Client: My target is a co-chaperone DjlA N-terminal domain-containing protein from Alphaproteobacteria: MISHQDALIYTMVMVSAADNDITDAELSAMARRVRYLPVFAGFDSERLTEVTRDCAARLGEEDGLDNTLILIRDALSKKMRETAYVFACEIVLSDGEISQEELRILELIRHRLDIDRLVGSAIERAMAARYLRPGDV

The starting antibody Fv is: VH: EVQLVQSGAEVKKPGSSVKVSCKASGGTFSKATFSWVRQAPGQGLEWMGGISVFAGTANYAQKFQGRVTITADESTSTAYMELSSLRSEDTAVYYCARSNGWLFGGALSWGQGTLVTVSS VL: NFMLTQPHSVSESPGKTVTISCTRSSGDIRDYYVYWYQQRPGSAPTTVIYRHNKRPSGVPDRFSGSIDSSSNSASLTISGLKTEDEADYYCQSHGYFSGYTVFGGGTKLTVL

The two are predicted to dock like this:
């Protein structure tokens, strides 16, 4: 089984890689979240690259997406699954244009982590408001 | 601009092995995915397998599982495909193909192809 | 274990529009990338569409790709058809994160 901190990192990797490779800039952004956010208290930041590579290896296996989602789900409490969904939405919305691939991964995460429909909608609306662009007003 | 240059044509006897190389230039090798695709005379494209360099994992078509090994060498920016226990029906042009997605096995660039002829 | 089904051949006159289909036998096509490759006789394939509908640099905008979830299929559309477009066309469908894939059987496009 993977730790709840590793599972949150897996969620971020999965979304970041859905329509592109993981850049050094994206790894740095993950490192800042891991360093700053309370849910990562006690996490050894030197492990971030190792955890990211482990996630990539799992995703690349036969049925890797489905099996990785099961690992994430089983490692997270109900509250932490909501935290995972917040991270996923934030990454998608902060990257500018939302791809079809990113939308599909969000749908899978919401479904496979058993995110309550009302809670999921509230998270999506909050993140949309946070990343509102001038042309959308 | 990514360019893929493959090793030269080979003539092999049944039961032997062949190892085809694919040297990449341009792009970031460590974040690439390589696929190996063959085409028998007059036939379509057949996916054999691929490798994610970043993840270090290879996947193989069921038909070739146990006979094919796909590897990558970051120090030389070269991907390899080795096919063992060769038969006459393995006579084909073997292509390497590369994607810029480190977990994704599609192709944006193609090698020139390597003809492997298996005959007694 | 899935198949990608393409028509064996299509033909159309210069200047017209042709559409080549690629139907996935199982699994929702929205969960997979679709790529399209062009191969002229005696040549290596080249990529004309990647990730459903994107064109690599140098591919004319008269080449376009789309997917349709209701028919579980992808389409390559070539408008303003030119004689140099005469080639074999292959689709490929595979997961977002490295995985098992196959090619479609190929479609011979004839420009008459």
């Amino acid at each position: 089984m993977i730790s709840h901190q590793d599972a949150l990192i897996y969620t971020m990797v999965m979304v970041s890689a859905a329509d592109n490779d993981i850049t050094d800039a994206e790894l740095s952004a993950m490192a800042r979240r891991v360093r700053y956010l309370p849910v990562f208290a006690g996490f050894d930041s030197e492990r971030l690259t190792e955890v990211t590579r482990d996630c990539a290896a799992r995703l690349g296996e036969e049925d890797g997406l489905d099996n990785t989602l099961i690992l994430i789900r089983d490692a997270l409490s109900k509250k932490m699954r909501e935290t995972a969904y917040v991270f996923a939405c934030e990454i998608v919305l902060s990257d500018g244009e939302i791809s079809q691939e990113e939308l599909r991964i969000l749908e899978l995460i919401r479904h496979r982590l058993d995110i309550d429909r009302l809670v999921g909608s509230a998270i999506e609306r909050a993140m949309a408001a946070r990343y509102l662009r001038p042309g959308d007003v | 601009e990514v360019q893929l240059v493959q090793s030269g044509a080979e003539v092999k006897k049944p039961g032997s092995s062949v190892k085809v190389s694919c040297k990449a230039s341009g792009g970031t090798f460590s974040k690439a995915t390589f696929s190996w695709v063959r085409q028998a005379p007059g036939q379509g494209l057949e996916w054999m397998g691929g490798i994610s360099v970043f993840a270090g994992t290879a996947n193989y078509a069921q038909k070739f599982q146990g006979r094919v090994t796909i590897t990558a060498d970051e120090s030389t920016s070269t991907a390899y495909m080795e096919l063992s226990s060769l038969r006459s029906e393995d006579t084909a042009v073997y292509y390497c193909a590369r994607s810029n997605g480190w977990l994704f096995g599609g192709a944006l660039s193609w090698g020139q192809g390597t003809l492997v002829t298996v005959s007694s | 274990n899935f198949m990608l089904t393409q028509p064996h051949s299509v033909s159309e006159s210069p200047g017209k529009t042709v559409t080549i289909s690629c139907t996935r036998s199982s699994g929702d096509i929205r969960d997979y990338y679709v790529y399209w490759y062009q191969q002229r006789p005696g040549s290596a394939p080249t990529t004309v569409i990647y990730r459903h509908n994107k064109r690599p640099s140098g591919v004319p905008d008269r080449f376009s790709g789309s997917i349709d979830s209701s028919s579980n299929s992808a389409s390559l559309t070539i408008s303003g058809l030119k004689t140099e477009d005469e080639a074999d066309y292959y689709c490929q469908s595979h997961g977002y994160f490295s995985g098992y894939t196959v090619f479609g059987g190929g479609t011979k496009l004839t420009v008459l």

What is the site like?

Consultant: It combines a nonpolar patch (M14, A17, A18, A56, L59, L65, I105), acidic loops at D19–T23 and E61–E62, and a helix bearing E101 and R104. Target residues have no prefix; binder residues take H: or L: for the heavy or light chain, each numbered sequentially. Every structure and outcome here is a model's prediction, not an experimental result. Each variant is built on the baseline, the best design so far, and compared with it.

Client: What would you expect H:K31->I to do to binding strength, if anything?

Consultant: Probably weaken it, so the start remains the baseline. In CDR-H1, the lysine forms a salt bridge with D24. Isoleucine cannot be placed reliably, but losing a positive charge beside an acidic stretch is a plausible cause.

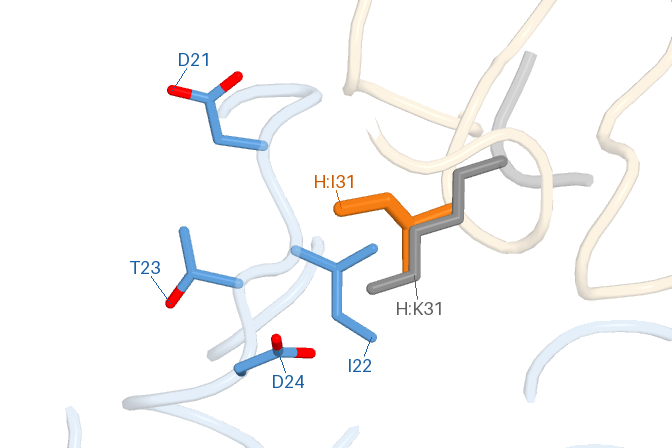
H:K31->I near D21, I22, T23 and D24, with the old side chain gray, the new one orange and target residues blue. Here and below, any dashes link polar atoms that lie close in one sampled model; the discussion ignores those that don't recur across predictions.

Client: In the model, does H:W102->I tighten or loosen the complex?

Consultant: It tightens the modelled complex and becomes the baseline. This CDR-H3 tryptophan lies against A17, D21, I22 and A56, whereas isoleucine keeps only I22. Reduced contact doesn't explain a gain; perhaps the big ring fits awkwardly.

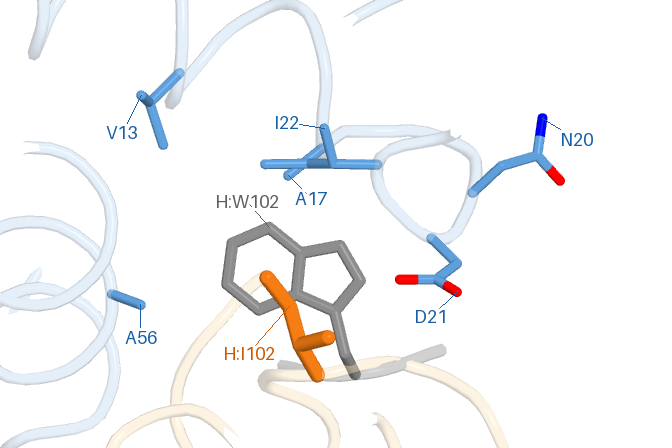
H:W102->I with A17, D21, I22 and A56.

Client: Does the L:F97->W variant hold the target more tightly?

Consultant: Seemingly not; its predicted grip loosens greatly, so phenylalanine stays. From CDR-L3, its ring nestles among M14, A17, A18, L59, L65 and I105. Tryptophan has no dependable placement, and I suspect it is too large for this hydrophobic pocket.

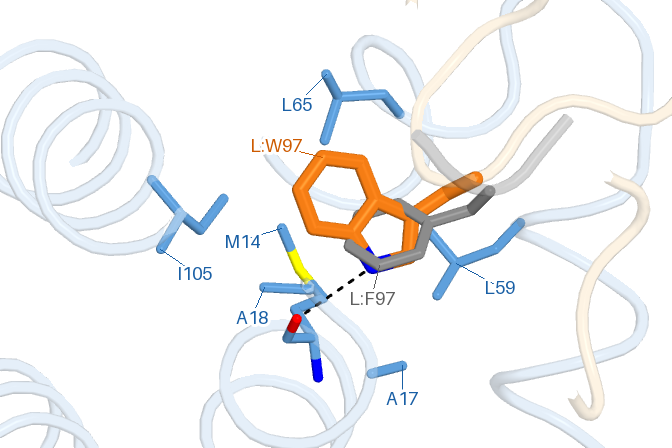
L:F97->W with M14, A17, A18, L59, L65 and I105.

Client: Is binding enhanced by L:H52->Y?

Consultant: No, predicted binding is essentially unaltered, and the baseline stands. The CDR-L2 histidine only grazes E101, and tyrosine makes no lasting contact, which suggests a peripheral position.

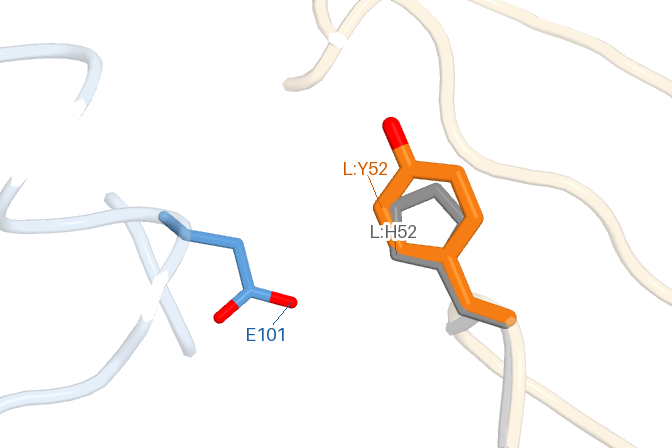
L:H52->Y with E101.

Client: What effect would you expect from H:L103->H?

Consultant: Probably much weaker binding, so it is dropped. The CDR-H3 leucine rests on A56 and L59. Where histidine would sit is uncertain, but a polar ring may be a poor partner for those nonpolar side chains.

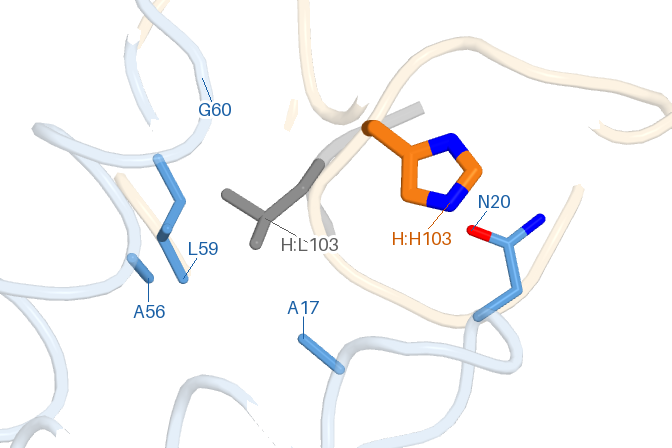
H:L103->H with A17, N20, A56 and L59.

Client: Does L:S98->R tighten or loosen the complex?

Consultant: It loosens the modelled complex sharply, and serine stays. That small CDR-L3 residue hydrogen-bonds to the backbone of E61. Arginine might seem suited to an acidic loop, yet it finds no convincing position, possibly because a close approach to the backbone leaves little room.

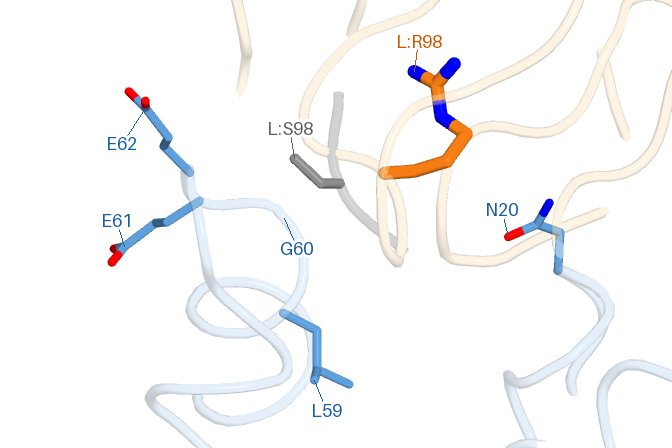
L:S98->R with G60, E61 and E62.

Client: Does the H:N100->D variant hold on more tightly?

Consultant: Seemingly yes, by the prediction, and it becomes the baseline. The CDR-H3 asparagine just brushes D21, while aspartate hydrogen-bonds to N20 through its own backbone. Elsewhere, H:K31 gains a salt bridge with D21 and L:R51 meets N20. The benefit may come from how the loop sits rather than from direct charge pairing by aspartate.

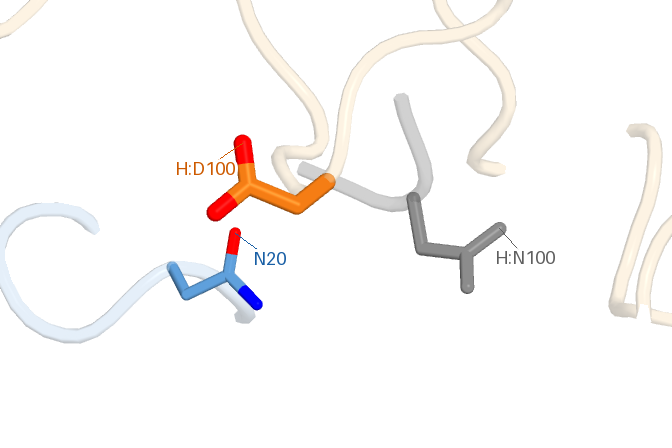
H:N100->D near N20, with the old binder laid onto the new pose.

Client: Is binding enhanced by H:L103->Y?

Consultant: No, it is predicted to be greatly diminished, so the baseline holds. Leucine here touches A56. Tyrosine spreads over A17, N20, A56, L59 and G60, with hydrogen bonds to N20 and the A56 backbone. Meanwhile H:K31 trades D21 for D24, H:F104 leaves G60 and L:R51 leaves N20. The bulky ring may displace its neighbours, so extra contacts need not mean a better fit.

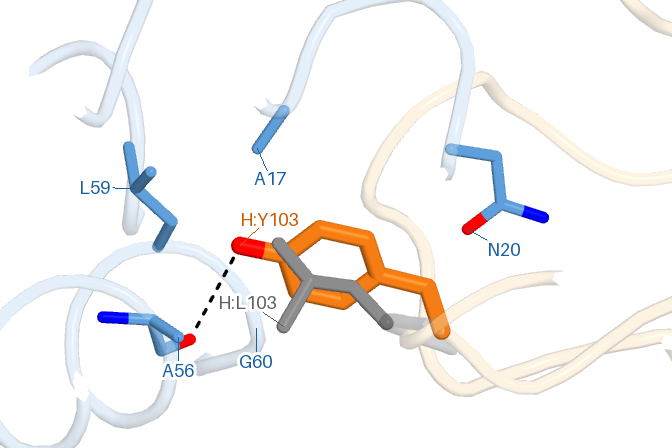
H:L103->Y with A17, N20, A56, L59 and G60.

Client: What would you expect L:Y33->K to do to binding?

Consultant: Probably strengthen it, and this swap is carried forward. The CDR-L1 tyrosine leans on E101 and hydrogen-bonds to it. Lysine instead bonds to N20 and the A18 backbone. L:Y35 also gains a hydrogen bond to N20, though the H:K31 bridge to D21 and the L:R51 contact with N20 go. A flexible, positive donor plausibly suits the oxygens where this helix ends.

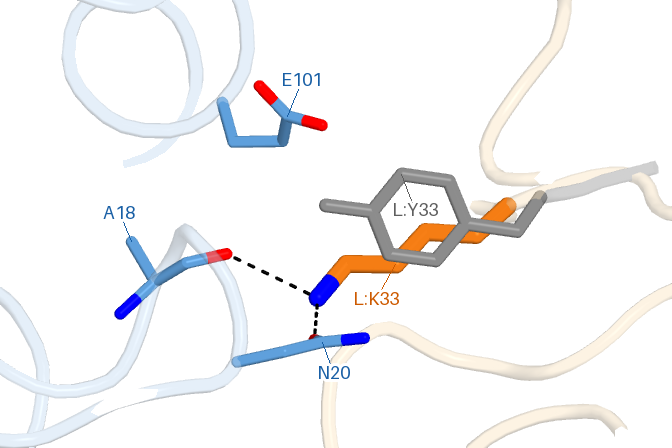
L:Y33->K with A18, N20 and E101.

Client: Is the complex tighter or looser with L:F97->I?

Consultant: Far looser in the model, so it is set aside. Isoleucine keeps M14 and L59 but misses A17, A18, L65 and I105, and L:Y100 comes away from E61. Taken with the tryptophan variant, this suggests that the pocket needs phenylalanine's size and shape as well as its hydrophobicity.

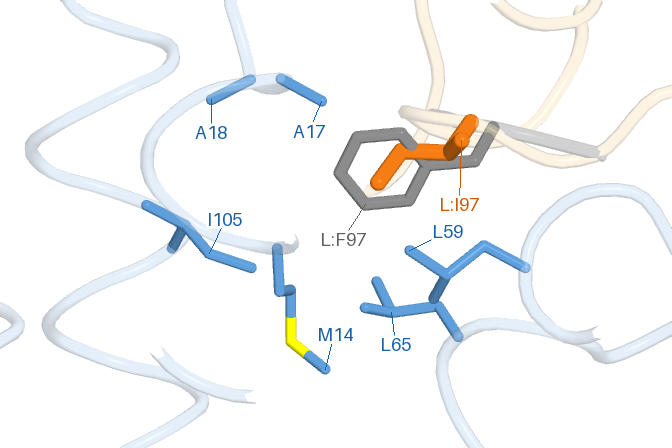
L:F97->I with M14, A17, A18, L59, L65 and I105.

Client: Does the L:Y96->I variant grip more firmly?

Consultant: Seemingly not; its predicted grip stays similar, and tyrosine is retained. In CDR-L3, tyrosine lies across E101, R104 and I105. Isoleucine still covers R104 and I105 while L:K33 picks up E101, so an aromatic ring appears dispensable.

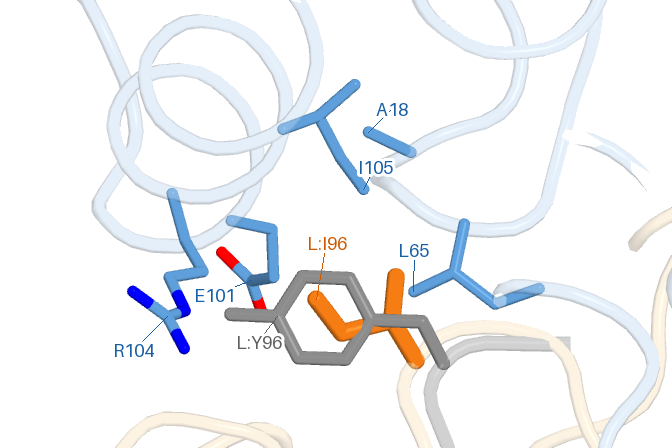
L:Y96->I with E101, R104 and I105.

Client: Does L:D31->F enhance binding?

Consultant: No, computed binding is diminished, and aspartate stays. Its salt bridge from CDR-L1 to R104 gives way to simple packing. Hydrogen bonds shift too: L:K33 loses those to A18 and N20, and N20 exchanges H:D100 for the backbones of H:L103 and H:F104. The ring is apparently a poor substitute for the charge pair.

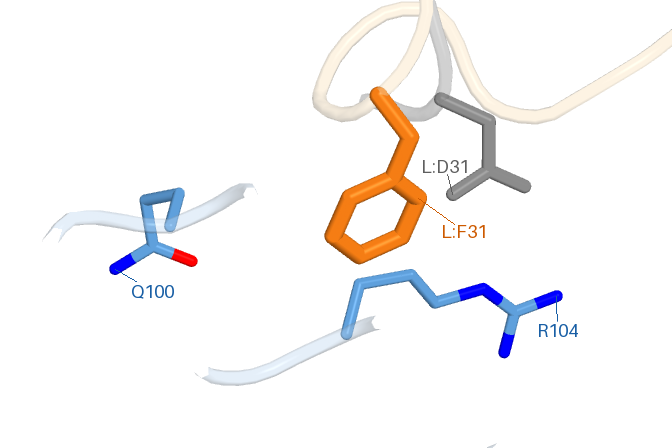
L:D31->F near Q100 and R104, with the old binder laid onto the new pose.

Client: And what do you expect of L:Y96->G?

Consultant: Probably much weaker binding, leaving the baseline as it is. Glycine gives up E101, R104 and I105 and merely skims L65, while H:D100 and L:K33 lose hydrogen bonds to N20. Since isoleucine is tolerated, the position seems to need some nonpolar bulk. Glycine may also make the loop floppier.

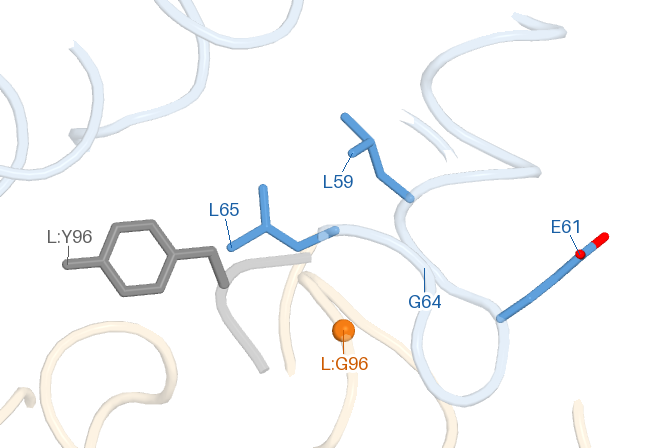
L:Y96->G near L59, E61 and L65, with the old binder laid onto the new pose.

Client: Does H:L103->V tighten or loosen the complex?

Consultant: It tightens the modelled complex and joins the baseline. Leucine contacts A17 and A56; valine sits against N20 and A56 and forms a backbone-to-backbone hydrogen bond with N20. H:I102 now reaches A17, although H:D100 loses its bond to N20 and H:T57 leaves A57. Given how histidine and tyrosine fare, I infer that a compact nonpolar residue lets this loop settle best.

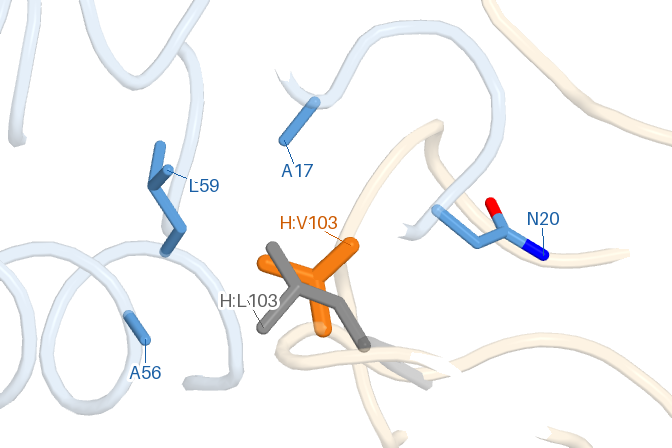
H:L103->V with A17, N20, A56 and L59.

Client: Does the H:A55->M variant hold on more tightly?

Consultant: Seemingly not; its predicted grip is far looser, so alanine stays. In CDR-H2, its methyl group lies against A56 and A57. Methionine cannot be positioned with confidence; it may be too long for such close packing against a helix.

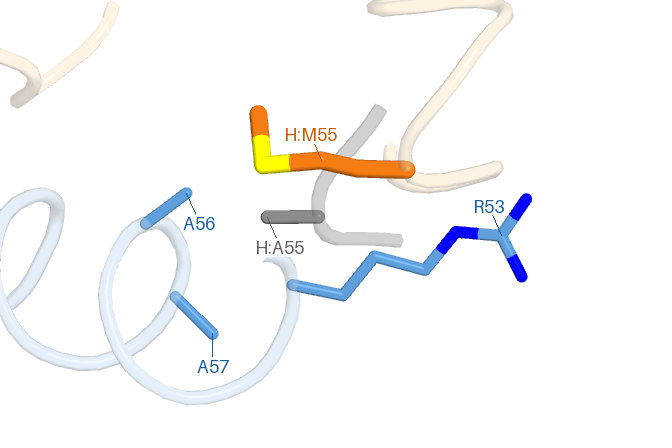
H:A55->M with R53, A56 and A57.

Client: Which design comes out best overall?

Consultant: The one carrying H:N100->D/H:W102->I/H:L103->V/L:Y33->K. It is predicted to bind far better than the start, with a confidently modelled interface. Its sequence is: VH: EVQLVQSGAEVKKPGSSVKVSCKASGGTFSKATFSWVRQAPGQGLEWMGGISVFAGTANYAQKFQGRVTITADESTSTAYMELSSLRSEDTAVYYCARSDGIVFGGALSWGQGTLVTVSS VL: NFMLTQPHSVSESPGKTVTISCTRSSGDIRDYKVYWYQQRPGSAPTTVIYRHNKRPSGVPDRFSGSIDSSSNSASLTISGLKTEDEADYYCQSHGYFSGYTVFGGGTKLTVL

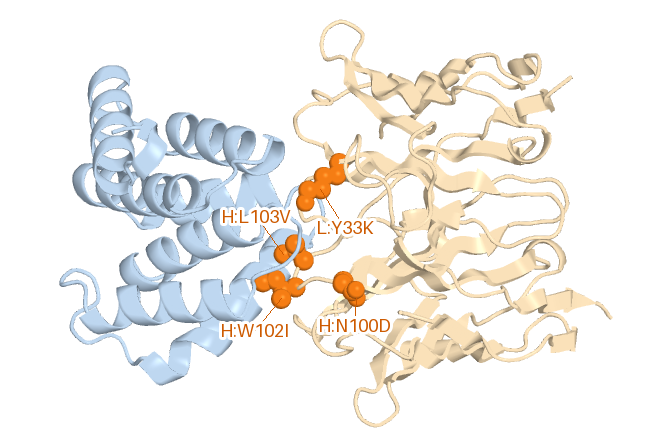
The whole final complex, with the target pale blue, the binder pale orange and side chains that differ from the start as orange spheres.

Client: So what does this target want from a binder?

Consultant: The predictions favor phenylalanine at L:97 to fill the hydrophobic pocket, with tyrosine or isoleucine at L:96 covering R104 and I105. In CDR-H3, they favor aspartate at H:100 and the branched aliphatic residues H:I102 and H:V103, whose backbones bond to N20. Around that core, they favor complementary polar groups: L:K33 for A18 and N20, L:D31 for R104, and H:K31 for the acidic stretch around D21.

They also favor keeping H:A55 and L:S98 small. They argue against rings at H:103, a larger or smaller residue at L:97, glycine at L:96, and trading the salt bridges of H:K31 or L:D31 for hydrophobic side chains.